# Designing a Minibinder for a Peptidase S24-like Protein

The target is a Peptidase S24-like protein from Clostridia, possibly one domain of a longer chain. The binder is a 64-residue helical minibinder. No protein described here was made or tested: the structures are modelled, and every effect on binding is a prediction.

Target sequence: MRKEWTILDNNLYRNNKVFKGEKIVPIMKEILDKGGECKLVVTGNSMFPTLKNKESSVILTSLNKRKVKKGEIVFIQRDSGEYILHRVYKIIDNNKFIMNGDAQEWVEVVRFDQVIGVVKTILHNNNDDKDKEIYCDDSIYKLKILLWMKCRKFRRNIFKGYSLLKKIANLN

Starting design: MEEEESSEELEERLERIKRAFREIVKKEGIEAMFEYMLSLAKQSYSSEEMEKILDAALEVLKEQ

Predicted starting complex, target first:
């Protein structure tokens, strides 16, 4: 595992250099498909609480090694050109599936041919200089994700409750 | 850098770079070629040159 990539809308950033996604992502996909791995820094809040902005990273693997199926997190390009990490919510057919950000109630239909890689490992930054690793094959993780997926329509209320409780706890 | 490389000179250099990519893949593997590609792209003086180096790397990877 080498240096980290950071998503910047339609581009990727590494080593103080910005690369057009349309040029670097096909290379990344070839490397993944030939057995390599890539590390991405999470940006944005659409996968909260599973992935946290600039605190989490993910390890990607190929679609050949890890299937795009319900509950997996995929690195995907929208038709707008934007690169994003979202969860497979439901498979529709051999061509399409529904994806959902863990922080969002809405869903989006996407195609399998838009998928660049699948997340195998989640890394959380730890103040003690050791990253906490969560393997996406872990049974406890998978159970938590299944439950979270079932709560999709209530996420706004859950987040409002959490925010209120945090505010009350911090009134010291 | 005050000198501009001609289109023909750039294409000749890109062919030498592709041969280097193929040699590195053969001797050291795909990841080593990728790191070499990134080092070349960092030294590029123009967007066009960098994009052509990336296109060359992709071509070589697809041959594998």
């Amino acid at each position: 595992m080498r240096k980290e990539w950071t998503i910047l809308d339609n581009n990727l950033y590494r080593n103080n250099k910005v690369f057009k996604g349309e040029k670097i992502v096909p290379i990344m996909k070839e490397i993944l498909d030939k057995g390599g791995e890539c590390k991405l820094v999470v940006t944005g809040n659409s996968m909260f609480p599973t992935l946290k902005n600039k605190e989490s990273s993910v390890i990607l693997t190929s679609l050949n090694k890890r299937k795009v199926k319900k509950g997996e997190i995929v690195f995907i390009q929208r038709d707008s050109g934007e690169y994003i990490l979202h969860r497979v919510y439901k498979i529709i057919d051999n061509n399409k599936f529904i994806m959902n950000g863990d922080a969002q109630e809405w869903v989006e239909v996407v195609r399998f041919d838009q998928v660049i890689g699948v997340v195998k490992t989640i890394l959380h930054n730890n103040n003690d200089d050791k990253d906490k690793e969560i393997y996406c094959d872990d049974s406890i993780y998978k159970l938590k994700i299944l439950l979270w997926m079932k709560c999709r329509k209530f996420r706004r209320n859950i987040f409002k409750g959490y925010s209120l409780l945090k505010k009350i706890a911090n009134l010291n | 850098m005050e000198e501009e490389e001609s289109s023909e000179e750039l294409e000749e250099r890109l062919e030498r770079i592709k041969r280097a990519f193929r040699e590195i893949v053969k001797k050291e593997g795909i990841e080593a070629m990728f790191e070499y590609m990134l080092s070349l792209a960092k030294q590029s003086y123009s967007s066009e040159e960098m994009e052509k180096i990336l296109d060359a790397a992709l071509e070589v990877l697809k041959e594998q």

The site poses a mixed chemical problem. Target residues Trp5, Phe19, Pro26, Ile27 and Ile31 offer a greasy surface, but Arg14, Lys17, Lys20, Lys23 and Lys34 surround it with positive charge, and Glu30 adds a negative one. A binder must bury nonpolar side chains without stranding charges. The starting design does this with helices 2 and 3: Phe34, Leu38, Leu54, Leu58 and Leu61 cover the greasy surface, while Glu35, Glu51 and Asp55 form salt bridges at its edges. It is the first running best.

## 1. E4K/E28K/M37L/A56V

Two substitutions turn helix 1 acids into lysines, at positions without steady target contact. Ala56, on helix 3, also lacks one. Met37, on helix 2, packs against the target's Ile27.

The variant is predicted to bind far more weakly, and the running best stays. The model finds no settled placement, so there are no new contacts to read. The old contacts don't explain the result: three of the four residues had none, and M37L exchanges one nonpolar side chain for another.

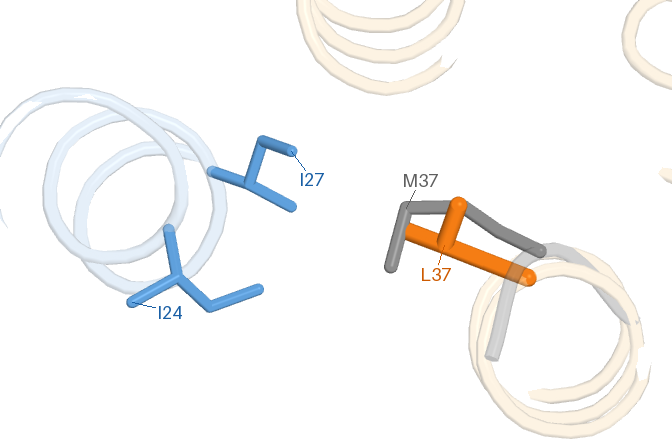
M37L laid onto the earlier design's pose, with the old side chain gray, the new one orange, and target residues Ile24 and Ile27 blue. Each close-up shows one of several predicted models, with close polar atoms joined by dashes; the discussion ignores those that don't recur across predictions.

## 2. E31R/E35M/L58M/L61I

On helix 2, Glu31 lightly brushes the target's Gly36, and Glu35 forms a salt bridge with Arg14. On helix 3, Leu58 packs on Pro26 and Ile27, while Leu61 packs on Ile27 and Glu30 and its backbone hydrogen-bonds to Lys34.

This combination is predicted to be strongly deleterious, and it is not carried forward. The computed complex is too uncertain to show replacement contacts. One plausible cost is the loss of negative charge facing Arg14, but four changes made together cannot be separated.

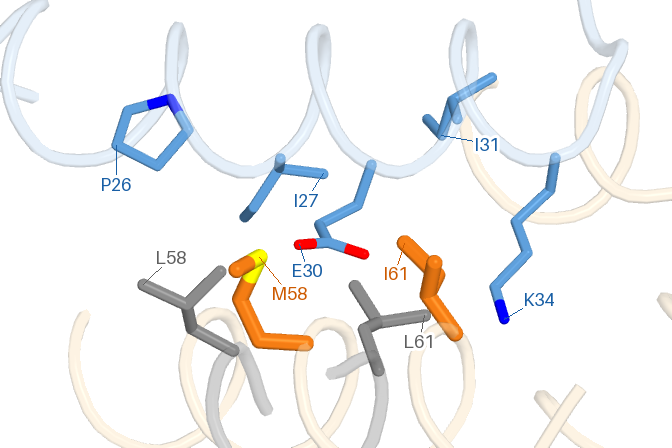
L58M and L61I near target residues Pro26, Ile27, Glu30, Ile31 and Lys34.

## 3. M37L/E51D

Met37 packs on the target's Ile27. Glu51, on helix 3, packs on Lys20 and Lys23 and forms a salt bridge with Lys20. Both substitutions preserve the character of the side chain, nonpolar in one case and acidic in the other.

The pair is predicted to be neutral, so the running best is unchanged. Leu37 still packs on Ile27, and Asp51 keeps both its salt bridge with Lys20 and its packing on Lys23. Elsewhere, Glu31 gains packing on the target's Met1. Conserved chemistry probably accounts for the small effect.

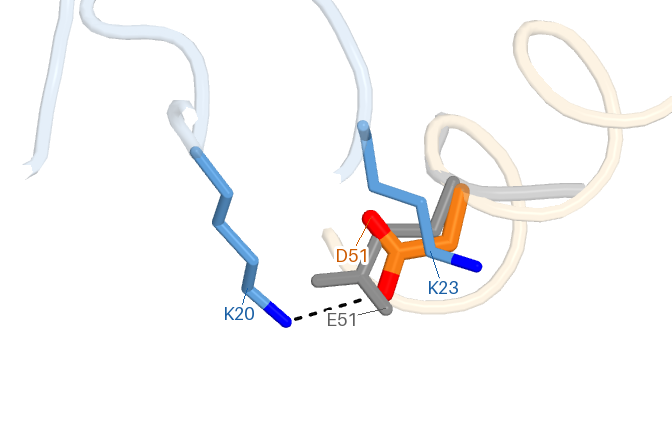
E51D beside target residues Lys20 and Lys23.

## 4. E35Q/L38F/L58I/L61D

Glu35 holds its salt bridge with the target's Arg14. Nearby on helix 2, Leu38 packs on Trp5, Arg14 and Phe19. Leu58 and Leu61 cover Ile27 from helix 3, with Leu58 also on Pro26 and Leu61 also on Glu30.

Predicted binding falls sharply, and the running best remains in place. No dependable pose emerges. L61D is a reasonable suspect, since it puts a negative charge where a nonpolar side chain met Ile27 and Glu30, but the variant does not isolate it.

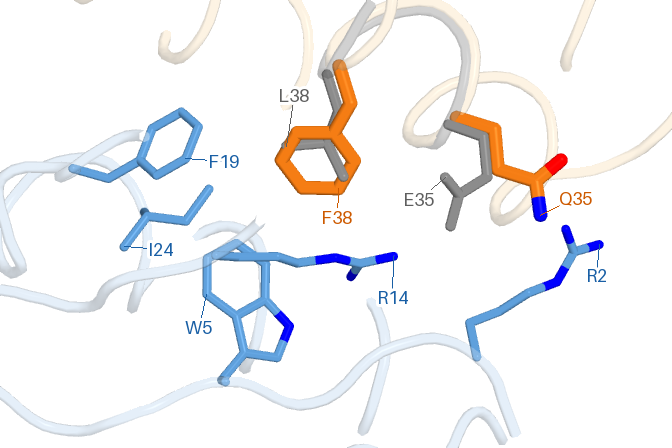
E35Q and L38F laid onto the earlier design's pose, near target residues Trp5, Arg14 and Phe19.

## 5. L38I/S39L/K42L/L58E

Three changes fall on helix 2. Leu38 packs on the target's Trp5, Arg14 and Phe19; Ser39 has no steady contact; Lys42 only grazes Asn15 and Lys17. On helix 3, Leu58 packs on Pro26 and Ile27.

The variant is predicted to bind far more weakly and is set aside. Its placement is unresolved, which leaves the new side chains without assignable contacts. L58E probably hurts by setting a charge against nonpolar Pro26 and Ile27, although the other three changes may contribute.

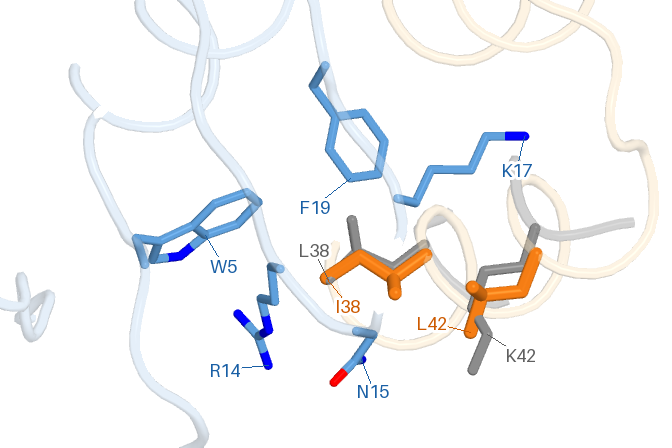
L38I and K42L laid onto the earlier design's pose, near target residues Trp5, Arg14, Asn15, Lys17 and Phe19.

## 6. E35S/E51R/K62E/Q64Y

Glu35 and Glu51 form salt bridges with the target's Arg14 and Lys20, respectively. Lys62, late in helix 3, packs on Glu30, and Gln64, in the closing loop, packs on Lys34.

Together these substitutions are predicted to be strongly deleterious; the running best stands. The model cannot settle the interface. Charge offers a likely reason: E51R faces lysines with a positive group, and K62E faces Glu30 with a negative one.

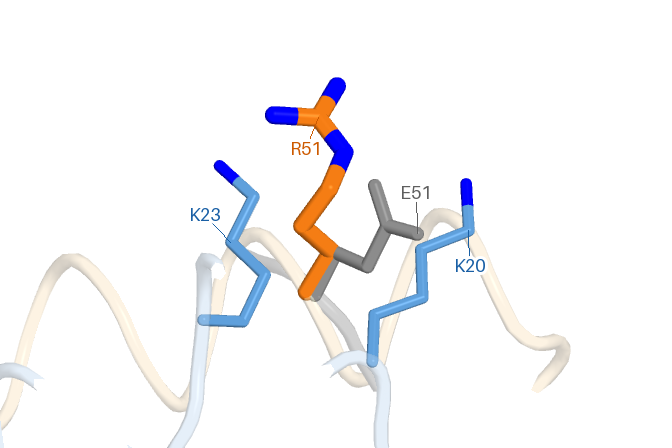
E51R laid onto the earlier design's pose, beside target residues Lys20 and Lys23.

## 7. F34M/M37A

Both residues sit on helix 2. Phe34 packs on the target's Trp5, Ile27 and Ile31, and Met37 packs on Ile27.

The variant is predicted to bind far more weakly, so neither change is kept. Here the pose is clear enough to inspect. Met34 retains Trp5 and Ile27 but loses Ile31, while Ala37 makes no steady contact. Less nonpolar burial is the likely reason, with the two losses inseparable.

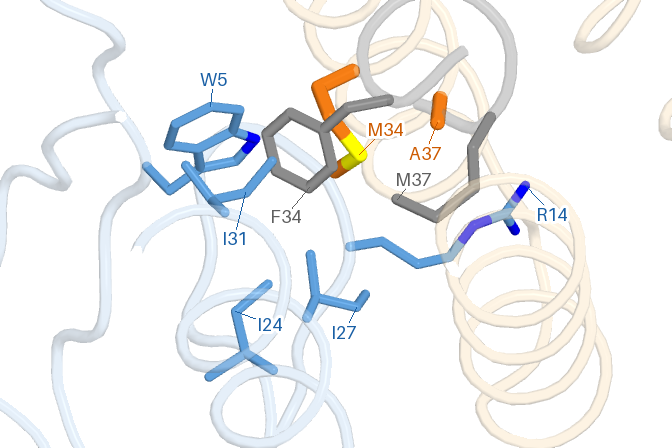
F34M and M37A near target residues Trp5, Arg14, Ile24, Ile27 and Ile31.

## 8. I30L/D55Y

Ile30, at the start of helix 2, packs on the target's Ile31 and Lys34. Asp55, on helix 3, forms a salt bridge with Lys23.

The prediction is a large loss of binding, and the running best is retained. No reliable arrangement is found. I30L keeps a nonpolar side chain of similar size, whereas D55Y removes the negative charge opposite Lys23, so the second change is the likelier problem.

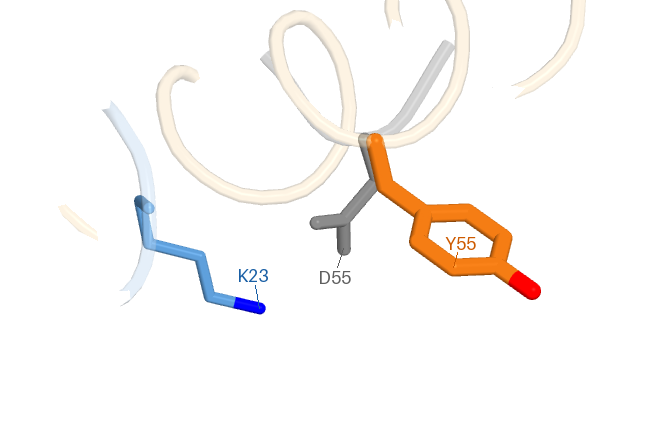
D55Y laid onto the earlier design's pose, beside target residue Lys23.

## 9. F34M/E35A/E51L/L61E

Phe34 packs on the target's Trp5, Ile27 and Ile31. Glu35 and Glu51 form salt bridges with Arg14 and Lys20. Leu61 packs on Ile27 and Glu30.

This variant is predicted to be strongly deleterious, leaving the running best as it was. The interface is not resolved. The substitutions remove acids beside basic residues and add one beside Glu30, a probable charge mismatch whose individual parts remain unmeasured.

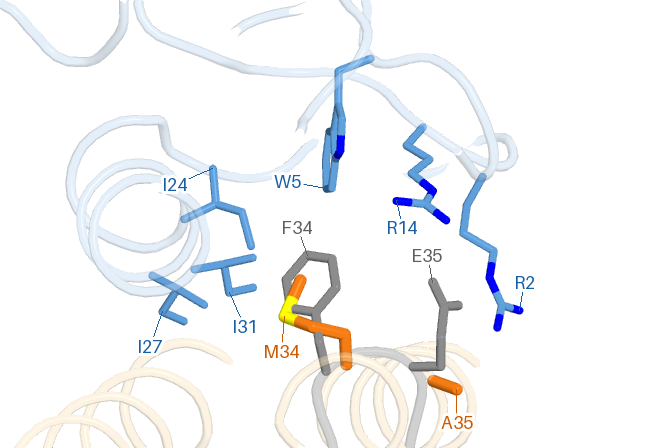
F34M and E35A laid onto the earlier design's pose, near target residues Trp5, Arg14, Ile27 and Ile31.

## 10. I17L/E28G/E31G/L58E

Ile17 and Glu28, both on helix 1, have no steady target contact. Glu31 lightly brushes the target's Gly36, and Leu58 packs on Pro26 and Ile27.

Binding is predicted to weaken greatly, and nothing is carried forward. The modelled partners do not dock consistently. As in variant 5, L58E puts a charge against a nonpolar patch, which may explain part of the loss.

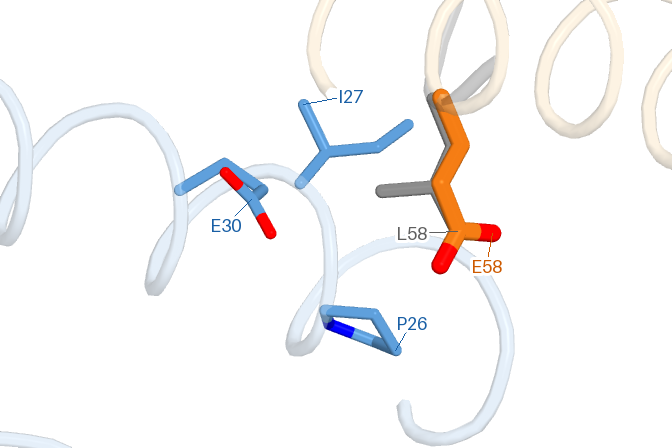
L58E laid onto the earlier design's pose, near target residues Pro26, Ile27 and Glu30.

## 11. E28K/S44P

Glu28 has no steady target contact. Ser44, in the loop between helices 2 and 3, makes only a slight approach to the target's Lys17.

Even so, the pair is predicted to be strongly deleterious, and the running best holds. No trustworthy pose is available. Lost contacts cannot explain so large an effect, and the cause stays open.

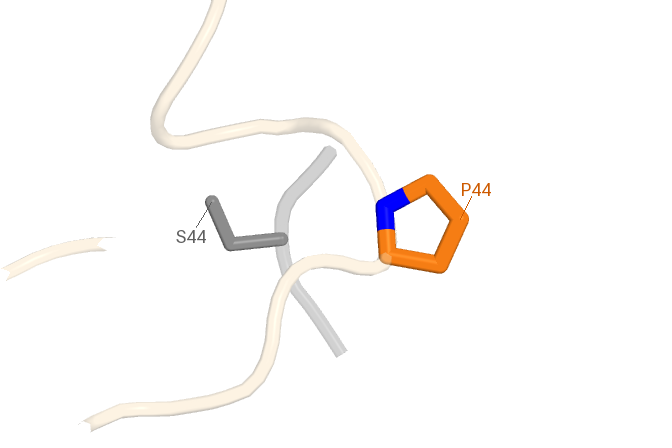
S44P laid onto the earlier design's pose, with no target residue close enough to be drawn.

## 12. E51K/L61A

Glu51 forms a salt bridge with the target's Lys20 and packs on Lys20 and Lys23. Leu61 packs on Ile27 and Glu30.

The variant is predicted to bind far more weakly, so the running best does not change. The new contacts cannot be determined. Like charges now meet at position 51, and alanine offers less nonpolar surface at 61; either or both could be responsible.

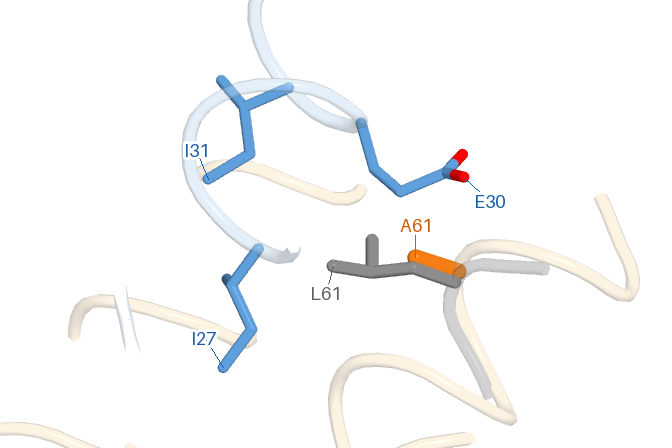
L61A laid onto the earlier design's pose, near target residues Ile27, Glu30 and Ile31.

## 13. L61Y/Q64V

Leu61 packs on the target's Ile27 and Glu30, with a backbone hydrogen bond to Lys34. Gln64 packs on Lys34.

The substitutions are predicted to be strongly deleterious and are dropped. The model again leaves the binding arrangement uncertain. Tyrosine is bulkier and more polar than leucine, so it may fit this spot poorly, but Q64V could also matter.

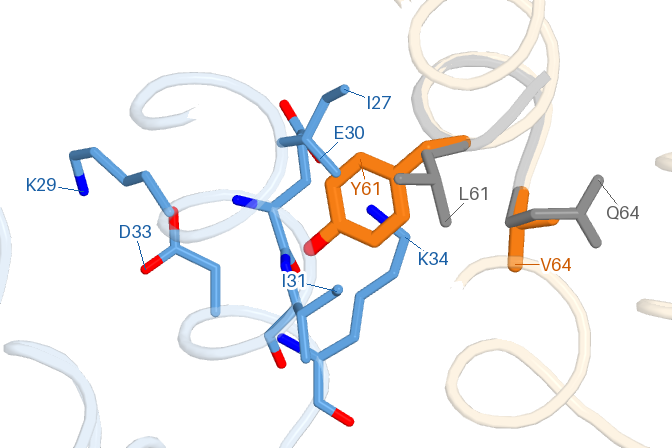
L61Y and Q64V laid onto the earlier design's pose, near target residues Ile27, Glu30, Ile31 and Lys34.

## 14. I30M/E35Q/A41G/K42D

All four residues lie on helix 2. Ile30 packs on the target's Ile31 and Lys34. Glu35 forms a salt bridge with Arg14. Ala41 packs on Phe19 and its backbone hydrogen-bonds to Lys17. Lys42 only grazes Asn15 and Lys17.

The variant is predicted to bind more tightly and becomes the running best, carrying all four changes forward. Met30 keeps both of its predecessor's contacts, Gln35 lightly approaches Lys39, and Gly41 touches its neighbors only loosely. Asp42 forms a salt bridge with Arg14 and a hydrogen bond to Asn15. Replacing a positive charge with a negative one near Arg14 probably helps, and may make up for the salt bridge lost at 35. The gain still belongs to the combination.

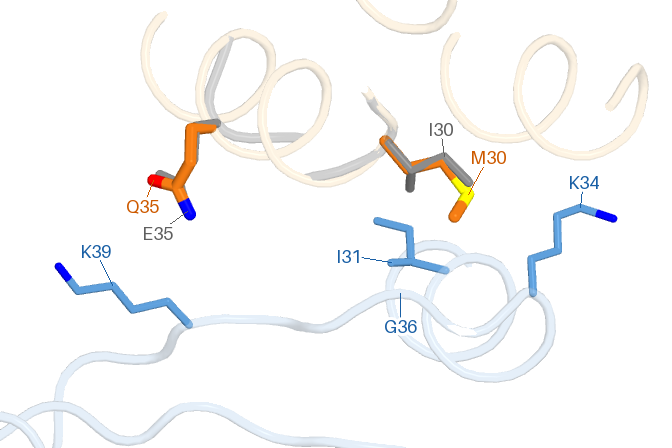
I30M and E35Q, with the old binder laid onto the new pose, near target residues Ile31, Lys34, Gly36 and Lys39.

## 15. L54M/D55F

In the new running best, Leu54 packs on the target's Lys23, Ile24 and Ile27, and Asp55 forms a salt bridge with Lys23. Both sit on helix 3.

This pair is predicted to be deleterious, and the running best stays. Met54 keeps Lys23 and Ile27 but loses Ile24; Phe55 has no steady contact. The missing salt bridge is a likely contributor, in line with variant 8.

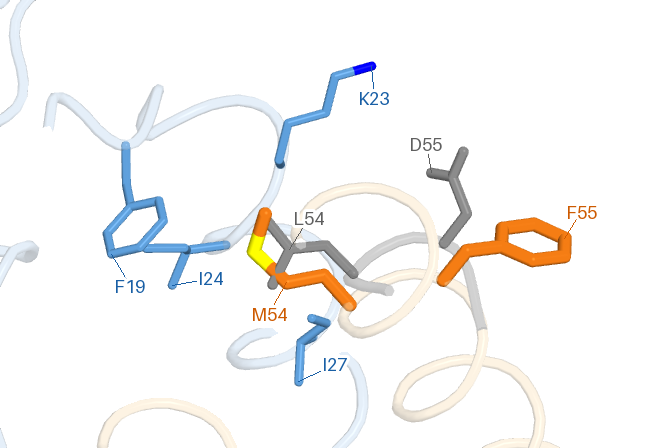
L54M and D55F near target residues Phe19, Lys23, Ile24 and Ile27.

## 16. D42T/E51K

Asp42 forms a salt bridge with the target's Arg14 and a hydrogen bond to Asn15. Glu51 forms a salt bridge with Lys20 and packs on Lys23.

The variant is predicted to bind more weakly, and both acids remain in the running best. Thr42 makes no steady contact, and Lys51 only skims Lys23. Tyr45 loses its backbone hydrogen bond to Lys17, though Phe34 gains packing on Cys38. Losing two negative charges beside basic residues is the probable reason.

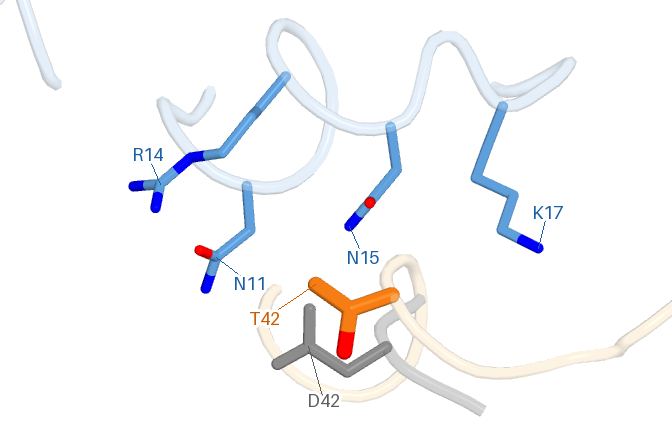
D42T near target residues Asn11, Arg14, Asn15 and Lys17.

## 17. L38W/L61E

Leu38 packs on the target's Trp5, and its backbone hydrogen-bonds to Trp5 and Arg14. Leu61 packs on Ile27, Glu30 and Ile31.

Predicted binding drops severely, and the running best is kept. No firm pose supports new contacts. L61E brings a negative charge toward Glu30 and two isoleucines, a likely penalty, while the much larger tryptophan at 38 may add its own.

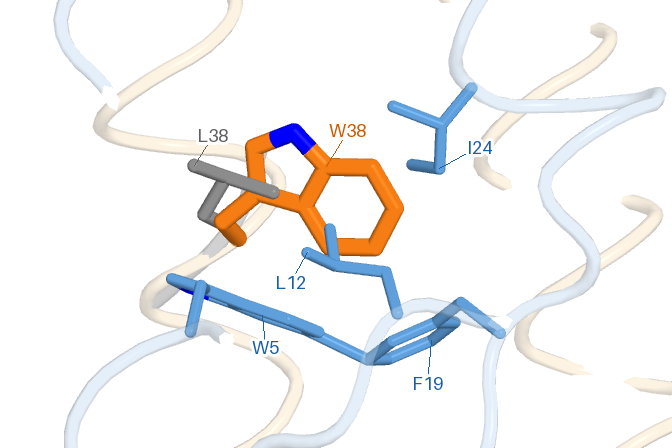
L38W laid onto the earlier design's pose, near target residues Trp5, Leu12, Phe19 and Ile24.

## 18. E31G/S47Q

Glu31 packs on the target's Glu37, and its side chain hydrogen-bonds to that residue's backbone. Ser47, at the start of helix 3, has no steady contact.

The pair is predicted to be beneficial and becomes the running best. Gly31 barely meets Glu37, but Gln47 packs on Val18 and its side chain hydrogen-bonds to Val18's backbone. Phe34 adds Cys38, Gln35 packs on Lys39, and Gly41 regains a backbone hydrogen bond to Lys17; Glu51 loses its packing on Lys23. Gln47's longer polar side chain probably helps, while removing Glu31 also takes a negative charge away from Glu37. The two effects are not separated.

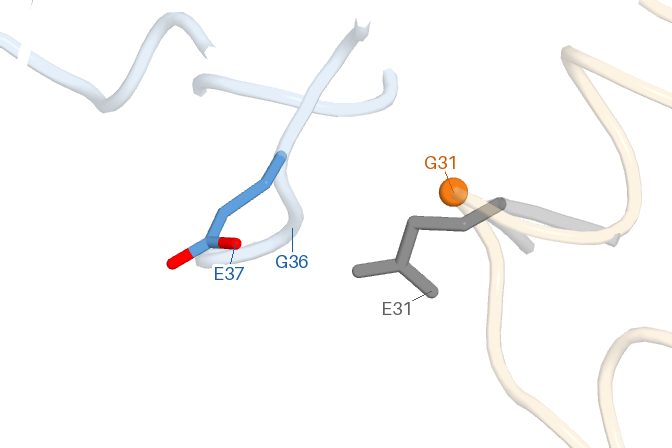
E31G near target residues Gly36 and Glu37.

## The final design

Variant 18 is the overall best, and its predicted binding is far stronger than the starting design's. It carries I30M, E31G, E35Q, A41G, K42D and S47Q.

Final design: MEEEESSEELEERLERIKRAFREIVKKEGMGAMFQYMLSLGDQSYSQEEMEKILDAALEVLKEQ

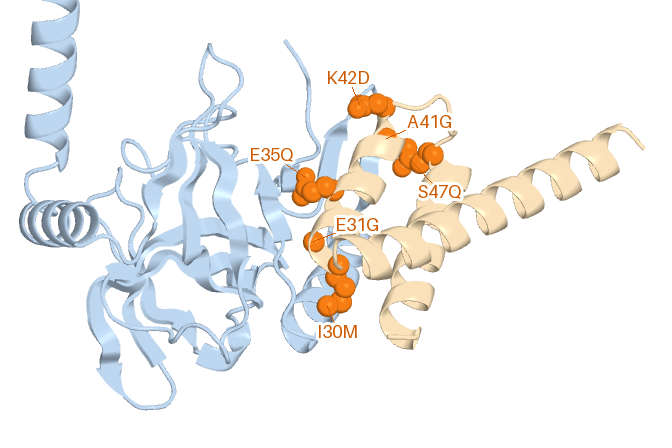
The whole final complex, with the target pale blue, the binder pale orange, and side chains that differ from the start shown as orange spheres.

## What this target wants from a binder

The predictions favor a nonpolar core on helices 2 and 3. Phe34, Leu38, Leu54, Leu58 and Leu61 meet a surface built around the target's Trp5, Ile24, Ile27 and Ile31. Every substitution tried at these positions sits in a weaker variant, though always alongside others. Charge at 58 or 61 looks especially risky. Position 37 needs a nonpolar side chain of some size: leucine is tolerated, while alanine appears in a much weaker variant.

Around that core, acids suit the basic rim. Asp42 faces Arg14 and Asp55 faces Lys23. At 51, aspartate is tolerated and lysine disfavored, although Glu51 has no steady contact in the final model. Polar side chains also serve: Gln35 and Gln47 hydrogen-bond to the backbones of Lys39 and Val18.

Met30, Gly31 and Gly41 belong to improved combinations, so their separate value is unknown. The predictions advise against positive charge facing the lysines, negative charge facing Glu30, and shrinking the nonpolar core. They also counsel caution away from the interface, where E28K appears in two much weaker variants that contacts cannot explain.